A minibinder against the damage-inducible protein DinB

The surface covered by the binder on this target, the damage-inducible protein DinB from Flavobacteriaceae, is made of several helices and the loops beside them. It mixes aromatic side chains and histidines with both acidic and basic groups. The binder was a helical protein of 81 residues, changed by one substitution per step. All structures here were computed, as was every verdict on whether binding rose, fell or stayed level; nothing was measured.

Target sequence: MRKSSISKGEYGDFYQRYIHLAGDGSIHSELKNSGERIYKLFAALSSEEWERRYAPEKWSLKEMLCHIIDTERVFSFRAFWVSRSSEIALPGFDQDAFLLQSGVEHRTTDSLLSEYHDVRSQTRKLFESFSEEQLLRTGEASGAPLSVRAAGYIICGHEQWHLQIVKDRYLH

Starting binder sequence: MEEITDEEVERFLANFPAIRRIAEAYARSGSGGEAEEEEFRELEEDFRERMFMRGANDEVTRRLLRAILEKYRRLRRARRR

A model of the two together, with the target as the first chain:
Amino acid sequence: MRKSSISKGEYGDFYQRYIHLAGDGSIHSELKNSGERIYKLFAALSSEEWERRYAPEKWSLKEMLCHIIDTERVFSFRAFWVSRSSEIALPGFDQDAFLLQSGVEHRTTDSLLSEYHDVRSQTRKLFESFSEEQLLRTGEASGAPLSVRAAGYIICGHEQWHLQIVKDRYLH
Amino acid sequence: MEEITDEEVERFLANFPAIRRIAEAYARSGSGGEAEEEEFRELEEDFRERMFMRGANDEVTRRLLRAILEKYRRLRRARRR
Repeated sequence: MRKSSISKGEYGDFYQRYIHLAGDGSIHSELKNSGERIYKLFAALSSEEWERRYAPEKWSLKEMLCHIIDTERVFSFRAFWVSRSSEIALPGFDQDAFLLQSGVEHRTTDSLLSEYHDVRSQTRKLFESFSEEQLLRTGEASGAPLSVRAAGYIICGHEQWHLQIVKDRYLH
Repeated sequence: MEEITDEEVERFLANFPAIRRIAEAYARSGSGGEAEEEEFRELEEDFRERMFMRGANDEVTRRLLRAILEKYRRLRRARRR
């Protein structure tokens, strides 16, 4: 299953930016490779860099990783649900409220890195379980279409979007 | 079509304090020119991501978003004087 096979009807227009940023490989290879890039960058951060904000109203890198994990859980749940049923529309989420309620300020960076690794491991197992027919299934989430395979590439592209921001605005 | 009022914008923002904080920070900057343009694009993207992730993608919401963005852009430009 290749990214180029995904049609515009499989995702909301806003997510095209994430589909574009995902690599060109299979969803399985992209989940692995994109995950390794995120883990490697965050694991190399200094204590000061983990707490860095480039402006007072912007997230710290610790908060950003928590947001990346939250978003992966949401899109993995959507992929799981849509693979089973498309009878209901799945809700959107408030990323700021999620972060506010996460308790991230009390978490260690090691625990966040471990969670990212474990969440990605579970996402990869979920996608490995899908038949080709399941990958094509399309439902509705956040008021827009979402196919199982599009959700996988969105996970990758969303975190790459944030990775670029980290490189451009947080690191030298 | 009917113009969106400042009261409608304030009512909307009362429910979205993070968006208000980001917009107010944008408006407090005195930078103009290329920096203002780049920061406006960031503001727009911050807004669009949050609204879209919430499922707030209807025409009324899109009109509110545009009105909010233009309000804070006007406030920033007025401060340069």

The starting design, which served as the first running best, met the target mainly through its third helix. Step 1, V9→I, fell in the binder's first helix, where the valine had no consistent contact with the target. The variant was predicted to be the weaker binder, and its complex could not be modelled reliably. With no contact to lose at this position, the interface offered no explanation.

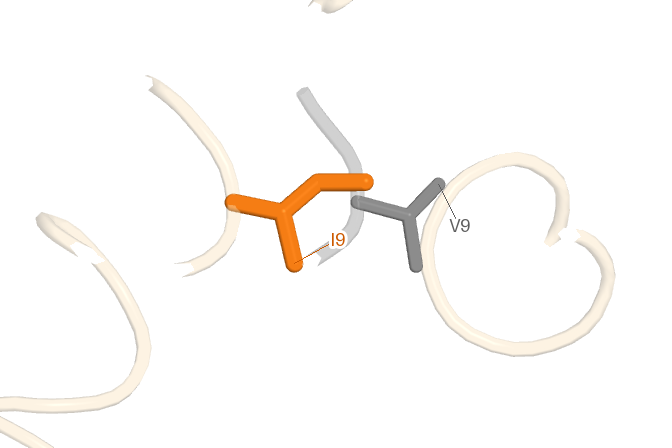
The binder's V9→I, with the old side chain gray and the new one orange; target residues, blue in these close-ups, are too distant to be drawn here. The close-ups each come from a single predicted structure, whose polar contacts are dashed; the text counts only contacts that most of the models share.

Step 2 was R54→E, in the third helix, where the arginine lay against the target's D94 and formed a salt bridge with it. Following the substitution, the computed complex was far less stable, with no dependable placement of the binder. Reversing the charge probably set a carboxylate against an acidic loop that also carries the target's D96.

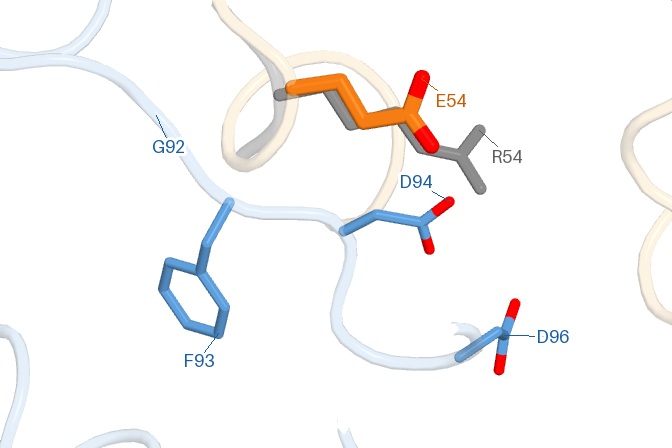
R54→E in the binder, with the target's G92, F93, D94 and D96.

Step 3, E49→I, replaced a third-helix glutamate that touched the target's F14 and Q95 and hydrogen-bonded to its Y18. Predicted affinity, set against the running best, came out behind. The isoleucine kept only F14, and although new contacts formed elsewhere, the binder's M53 came away from the target's Y15 and F75. A branched hydrocarbon cannot accept hydrogen bonds, which this spot seemed to call for.

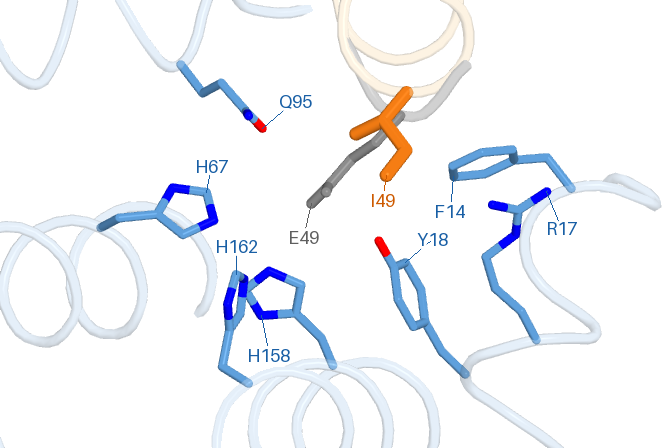
E49→I in the binder, with the target's F14, R17, Y18, H67, Q95, H158 and H162.

Step 4, M53→W, lay one turn further along. The methionine rested among the target's Y15, F75 and F93, and backbone hydrogen bonds tied the position to F93 and S142. For this variant, the modelled affinity declined. Tryptophan kept those bonds, gave up Y15 and reached the target's F14, Y18, T71 and H158, while the binder's A25 and E49 lost the target's E57 and Q95, respectively. The large ring may have fitted only by shifting the binder.

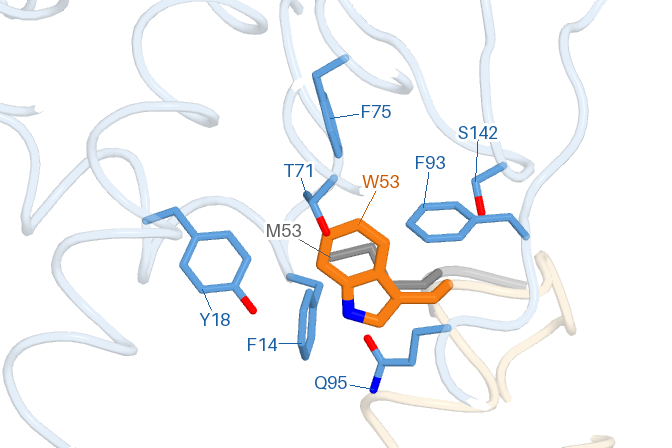
M53→W in the binder, with the target's F14, Y18, T71, F75, F93, Q95 and S142.

Step 5 made E45→R, at a third-helix glutamate that formed a salt bridge with the target's R17. As a result, predicted affinity was lost, and the binder's position became uncertain. The likely cause was the exchange of an attractive pair for two arginines side by side.

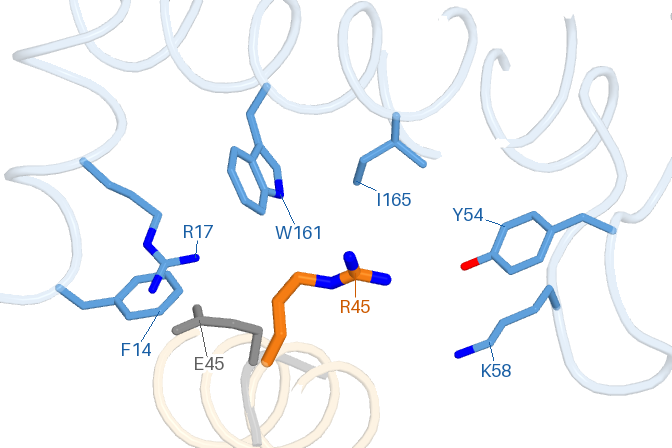
E45→R in the binder, with the target's F14, R17, Y54, K58, W161 and I165.

In step 6, the R50→H variant was built from the running best, still the starting design. This third-helix arginine lay along the target's Q95 and D96, pairing with the latter's charge. The variant was expected to be much the weaker binder, and no trustworthy complex emerged. Histidine is shorter and mostly neutral, so it presumably could not maintain the salt bridge.

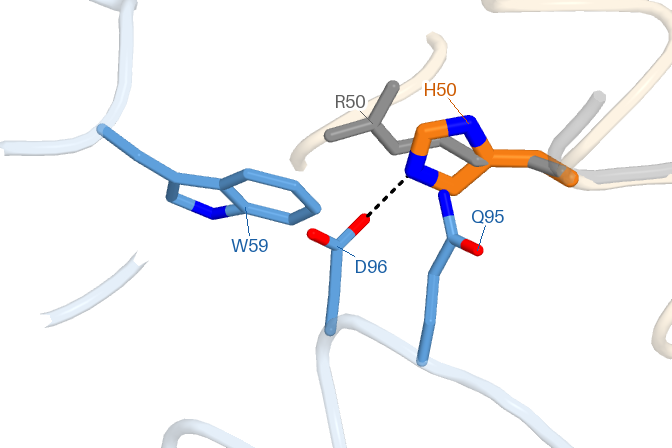
R50→H in the binder, with the target's W59, Q95 and D96.

Step 7, M53→Y, returned to the methionine among the target's Y15, F75 and F93. Following it, the complex was predicted to be far less stable. The model was too uncertain to read contacts from, but taken with tryptophan, the result suggested that a rigid aromatic ring suited this site poorly.

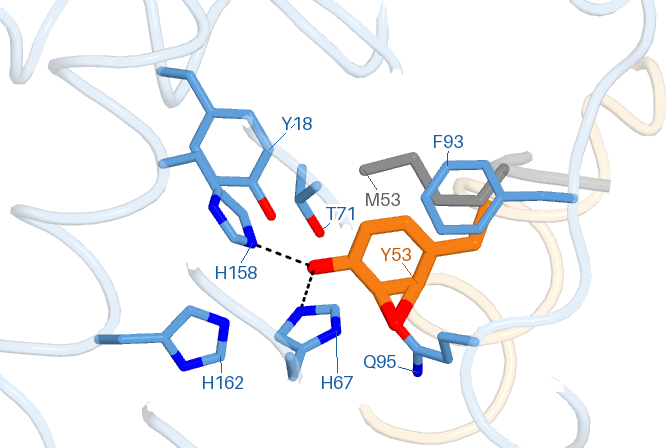
M53→Y in the binder, with the target's Y18, H67, T71, F93, Q95, H158 and H162.

Step 8, M53→N, put an amide in place of the same methionine and its aromatic contacts. The computed affinity came out ahead, and this variant became the running best. Asparagine kept the backbone bonds and the contact with the target's F93, let go of F75, and hydrogen-bonded to Y15 and Q95. Nearby, the binder's E49 traded the target's Y18 for H67. The binder's I22 and E45 reached the target's K58 and W161, respectively, while its F52 lost contacts with G12 and Y15. For all its aromatic lining, the site apparently preferred a small side chain able to satisfy its polar groups.

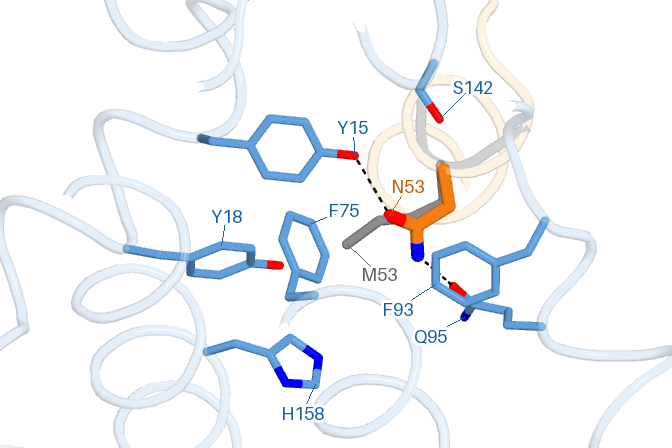
M53→N in the binder, with the target's Y15, Y18, F75, F93, Q95, S142 and H158.

Step 9 was F16→Y, at a binder loop residue with no persistent target contact. Predicted affinity held steady, and the substitution was not kept. Tyrosine found no lasting partner either, so its hydroxyl probably had little to act on. The binder's I22 slipped from the target's K58 without evident cost.

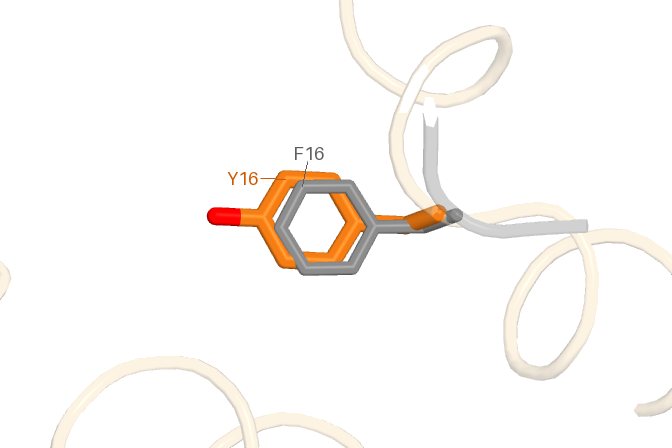
F16→Y in the binder, with no target residue near enough to be drawn.

Step 10, N53→L, replaced the binder asparagine that hydrogen-bonded to the target's Y15 and Q95. As a result, a great deal of predicted affinity was lost. Leucine preserved the backbone bonds and still touched F93, but the bonds to Y15 and Q95 vanished, and the binder's E49 swung back from the target's H67 to Y18. Since leucine is close to asparagine in shape, the comparison pointed to the amide's hydrogen bonding, more than size alone, as the advantage.

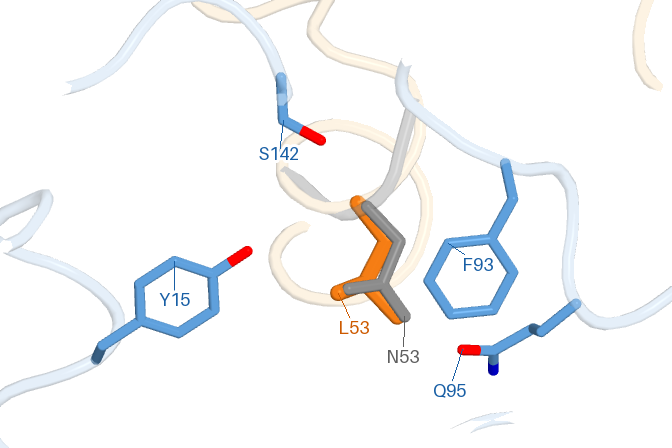
N53→L in the binder, with the target's Y15, F93, Q95 and S142.

In step 11, the E42→L variant was built from the running best, removing a third-helix salt bridge to the target's R169. It was modelled as neither stronger nor weaker, and was not carried forward. The leucine settled against the target's W161, a hydrophobic contact that may have made up for the ion pair.

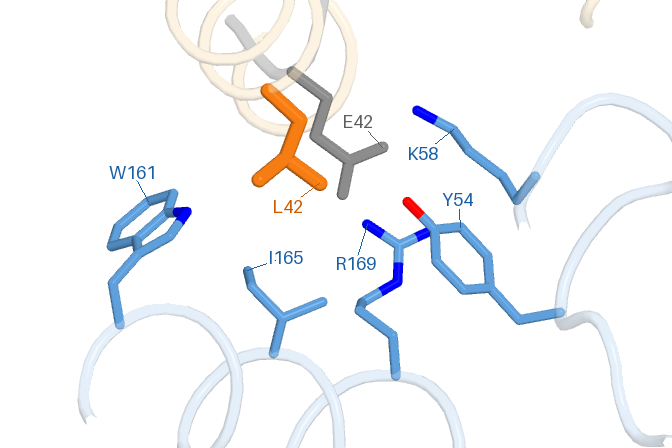
E42→L in the binder, with the target's Y54, K58, W161, I165 and R169.

Step 12, D58→E, lay in the binder's fourth helix, where the aspartate sat close to the like charge of the target's D13. Following it, the computed complex was more stable, and the variant, now carrying both N53 and E58, became the running best. The glutamate rested against the target's G12 and A144, no longer close to D13, though the binder's I22 lost the target's K58. The extra methylene probably let the charge move clear while giving the side chain a surface to lie on.

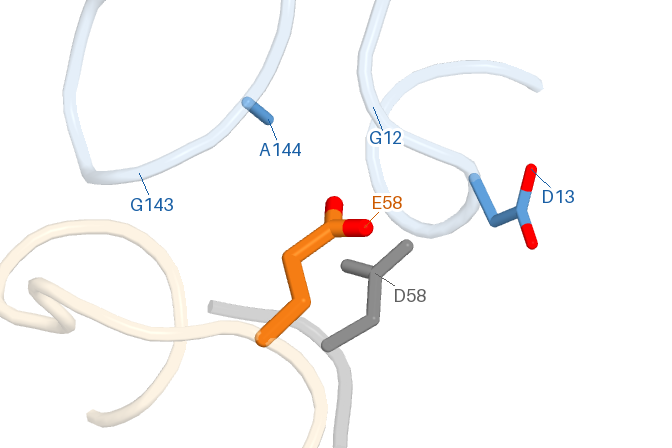
D58→E, with the old binder laid onto the new pose, beside the target's G12, D13, G143 and A144.

Step 13 was R50→I. By now this binder arginine touched the target's W59 as well as Q95 and D96, and it retained its salt bridge to D96. Predicted affinity came out far behind, with no credible arrangement of the complex. Like histidine, isoleucine lacks arginine's reach and dependable positive charge, and both were plausibly needed.

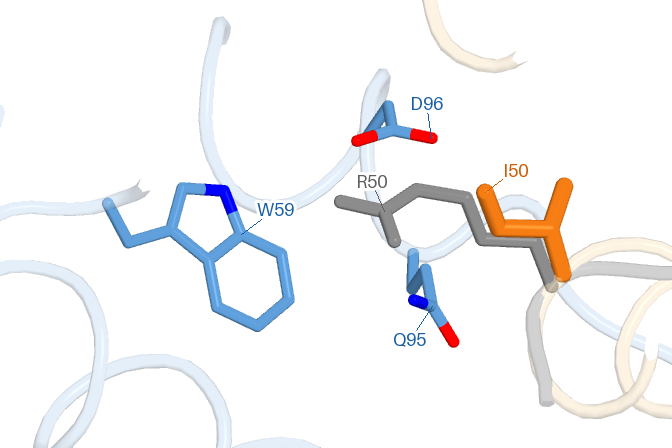
R50→I in the binder, with the target's W59, Q95 and D96.

Step 14 made E42→L again, this time with E58 in the binder; the glutamate at 42 was still paired with the target's R169. The modelled affinity declined. Here the leucine only grazed the target's Y54, I165 and R169, without settling on W161, so nothing seemed to repay the missing salt bridge. The contacts did not show why it sat differently in this background.

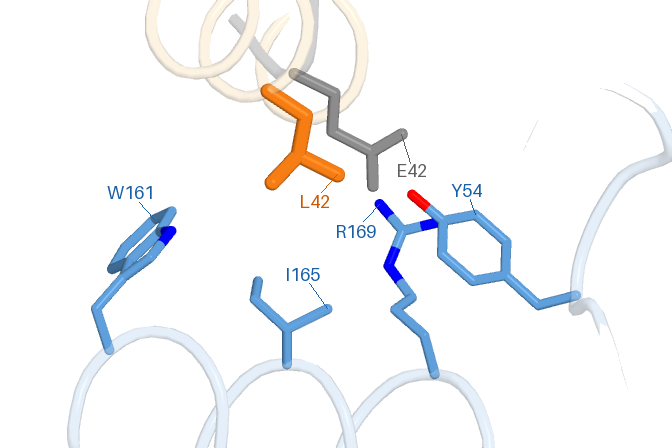
E42→L in the binder carrying E58, with the target's Y54, W161, I165 and R169.

Step 15, E49→D, shortened a binder glutamate that now hydrogen-bonded to the target's H67, H158 and H162 and touched Q95. As a result, computed affinity was lost. Aspartate left the histidines for the target's F14 and Y18, hydrogen-bonding to Y18 and forming a salt bridge with R17, and the binder's F52 lost a backbone bond to the target's Y15. Charge alone was apparently insufficient: the carboxylate seemed to need glutamate's length to reach the histidines.

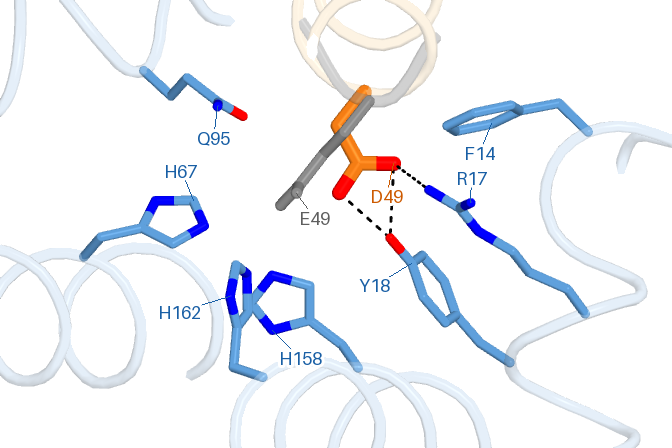
E49→D in the binder, with the target's F14, R17, Y18, H67, Q95, H158 and H162.

In step 16, the E45→R variant was built from the running best, whose glutamate both paired with the target's R17 and lay against its W161. It was predicted to be the weaker binder by a wide margin. Arginine kept W161 but lost the salt bridge, and the backbone bond between the binder's F52 and the target's Y15 also went. As in step 5, the sign of the charge was the likely problem.

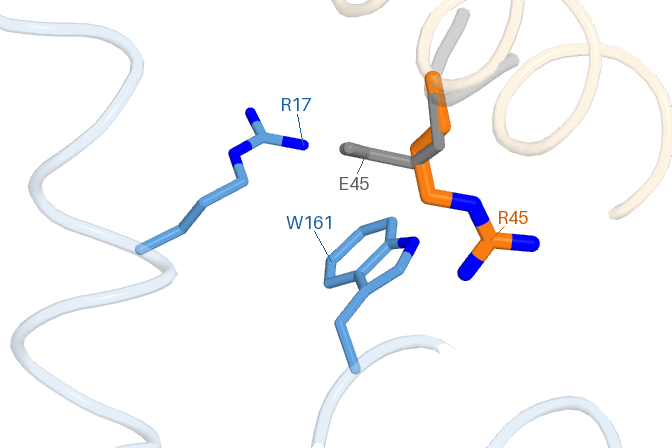
E45→R in the binder carrying N53 and E58, with the target's R17 and W161.

The best design overall was that of step 12, with M53→N and D58→E. It was predicted to bind far better than the starting design, and its interface was modelled with confidence.

Final binder sequence: MEEITDEEVERFLANFPAIRRIAEAYARSGSGGEAEEEEFRELEEDFRERMFNRGANEEVTRRLLRAILEKYRRLRRARRR

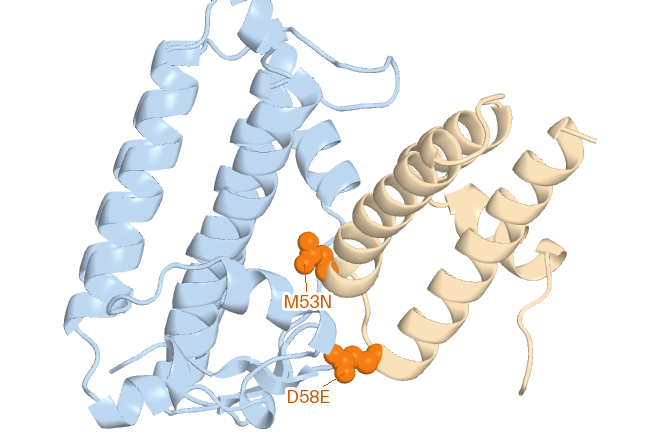
The whole final complex, with the target pale blue, the binder pale orange and the side chains changed by M53→N and D58→E as orange spheres.

The predictions favored a binder whose third helix carried the interface through well-placed polar groups. At its center they favored a small amide at binder position 53, bonded to the target's Y15 and Q95, and a full-length glutamate at 49, reaching the target's H67, H158 and H162. Around these, they favored arginine at 50 against the target's D96, glutamate at 45 against R17 and, less firmly, glutamate at 42 against R169. Arginine was much preferred to glutamate at binder position 54, although in the final model it held the target's F93 through the backbone and no longer paired with D94. In the fourth helix, glutamate at 58 lay on the target's G12 and A144, clear of D13. The models disfavored aromatic or purely hydrophobic side chains at 53, shorter or nonpolar ones at 49 and 50, and charge reversals at 45 and 54.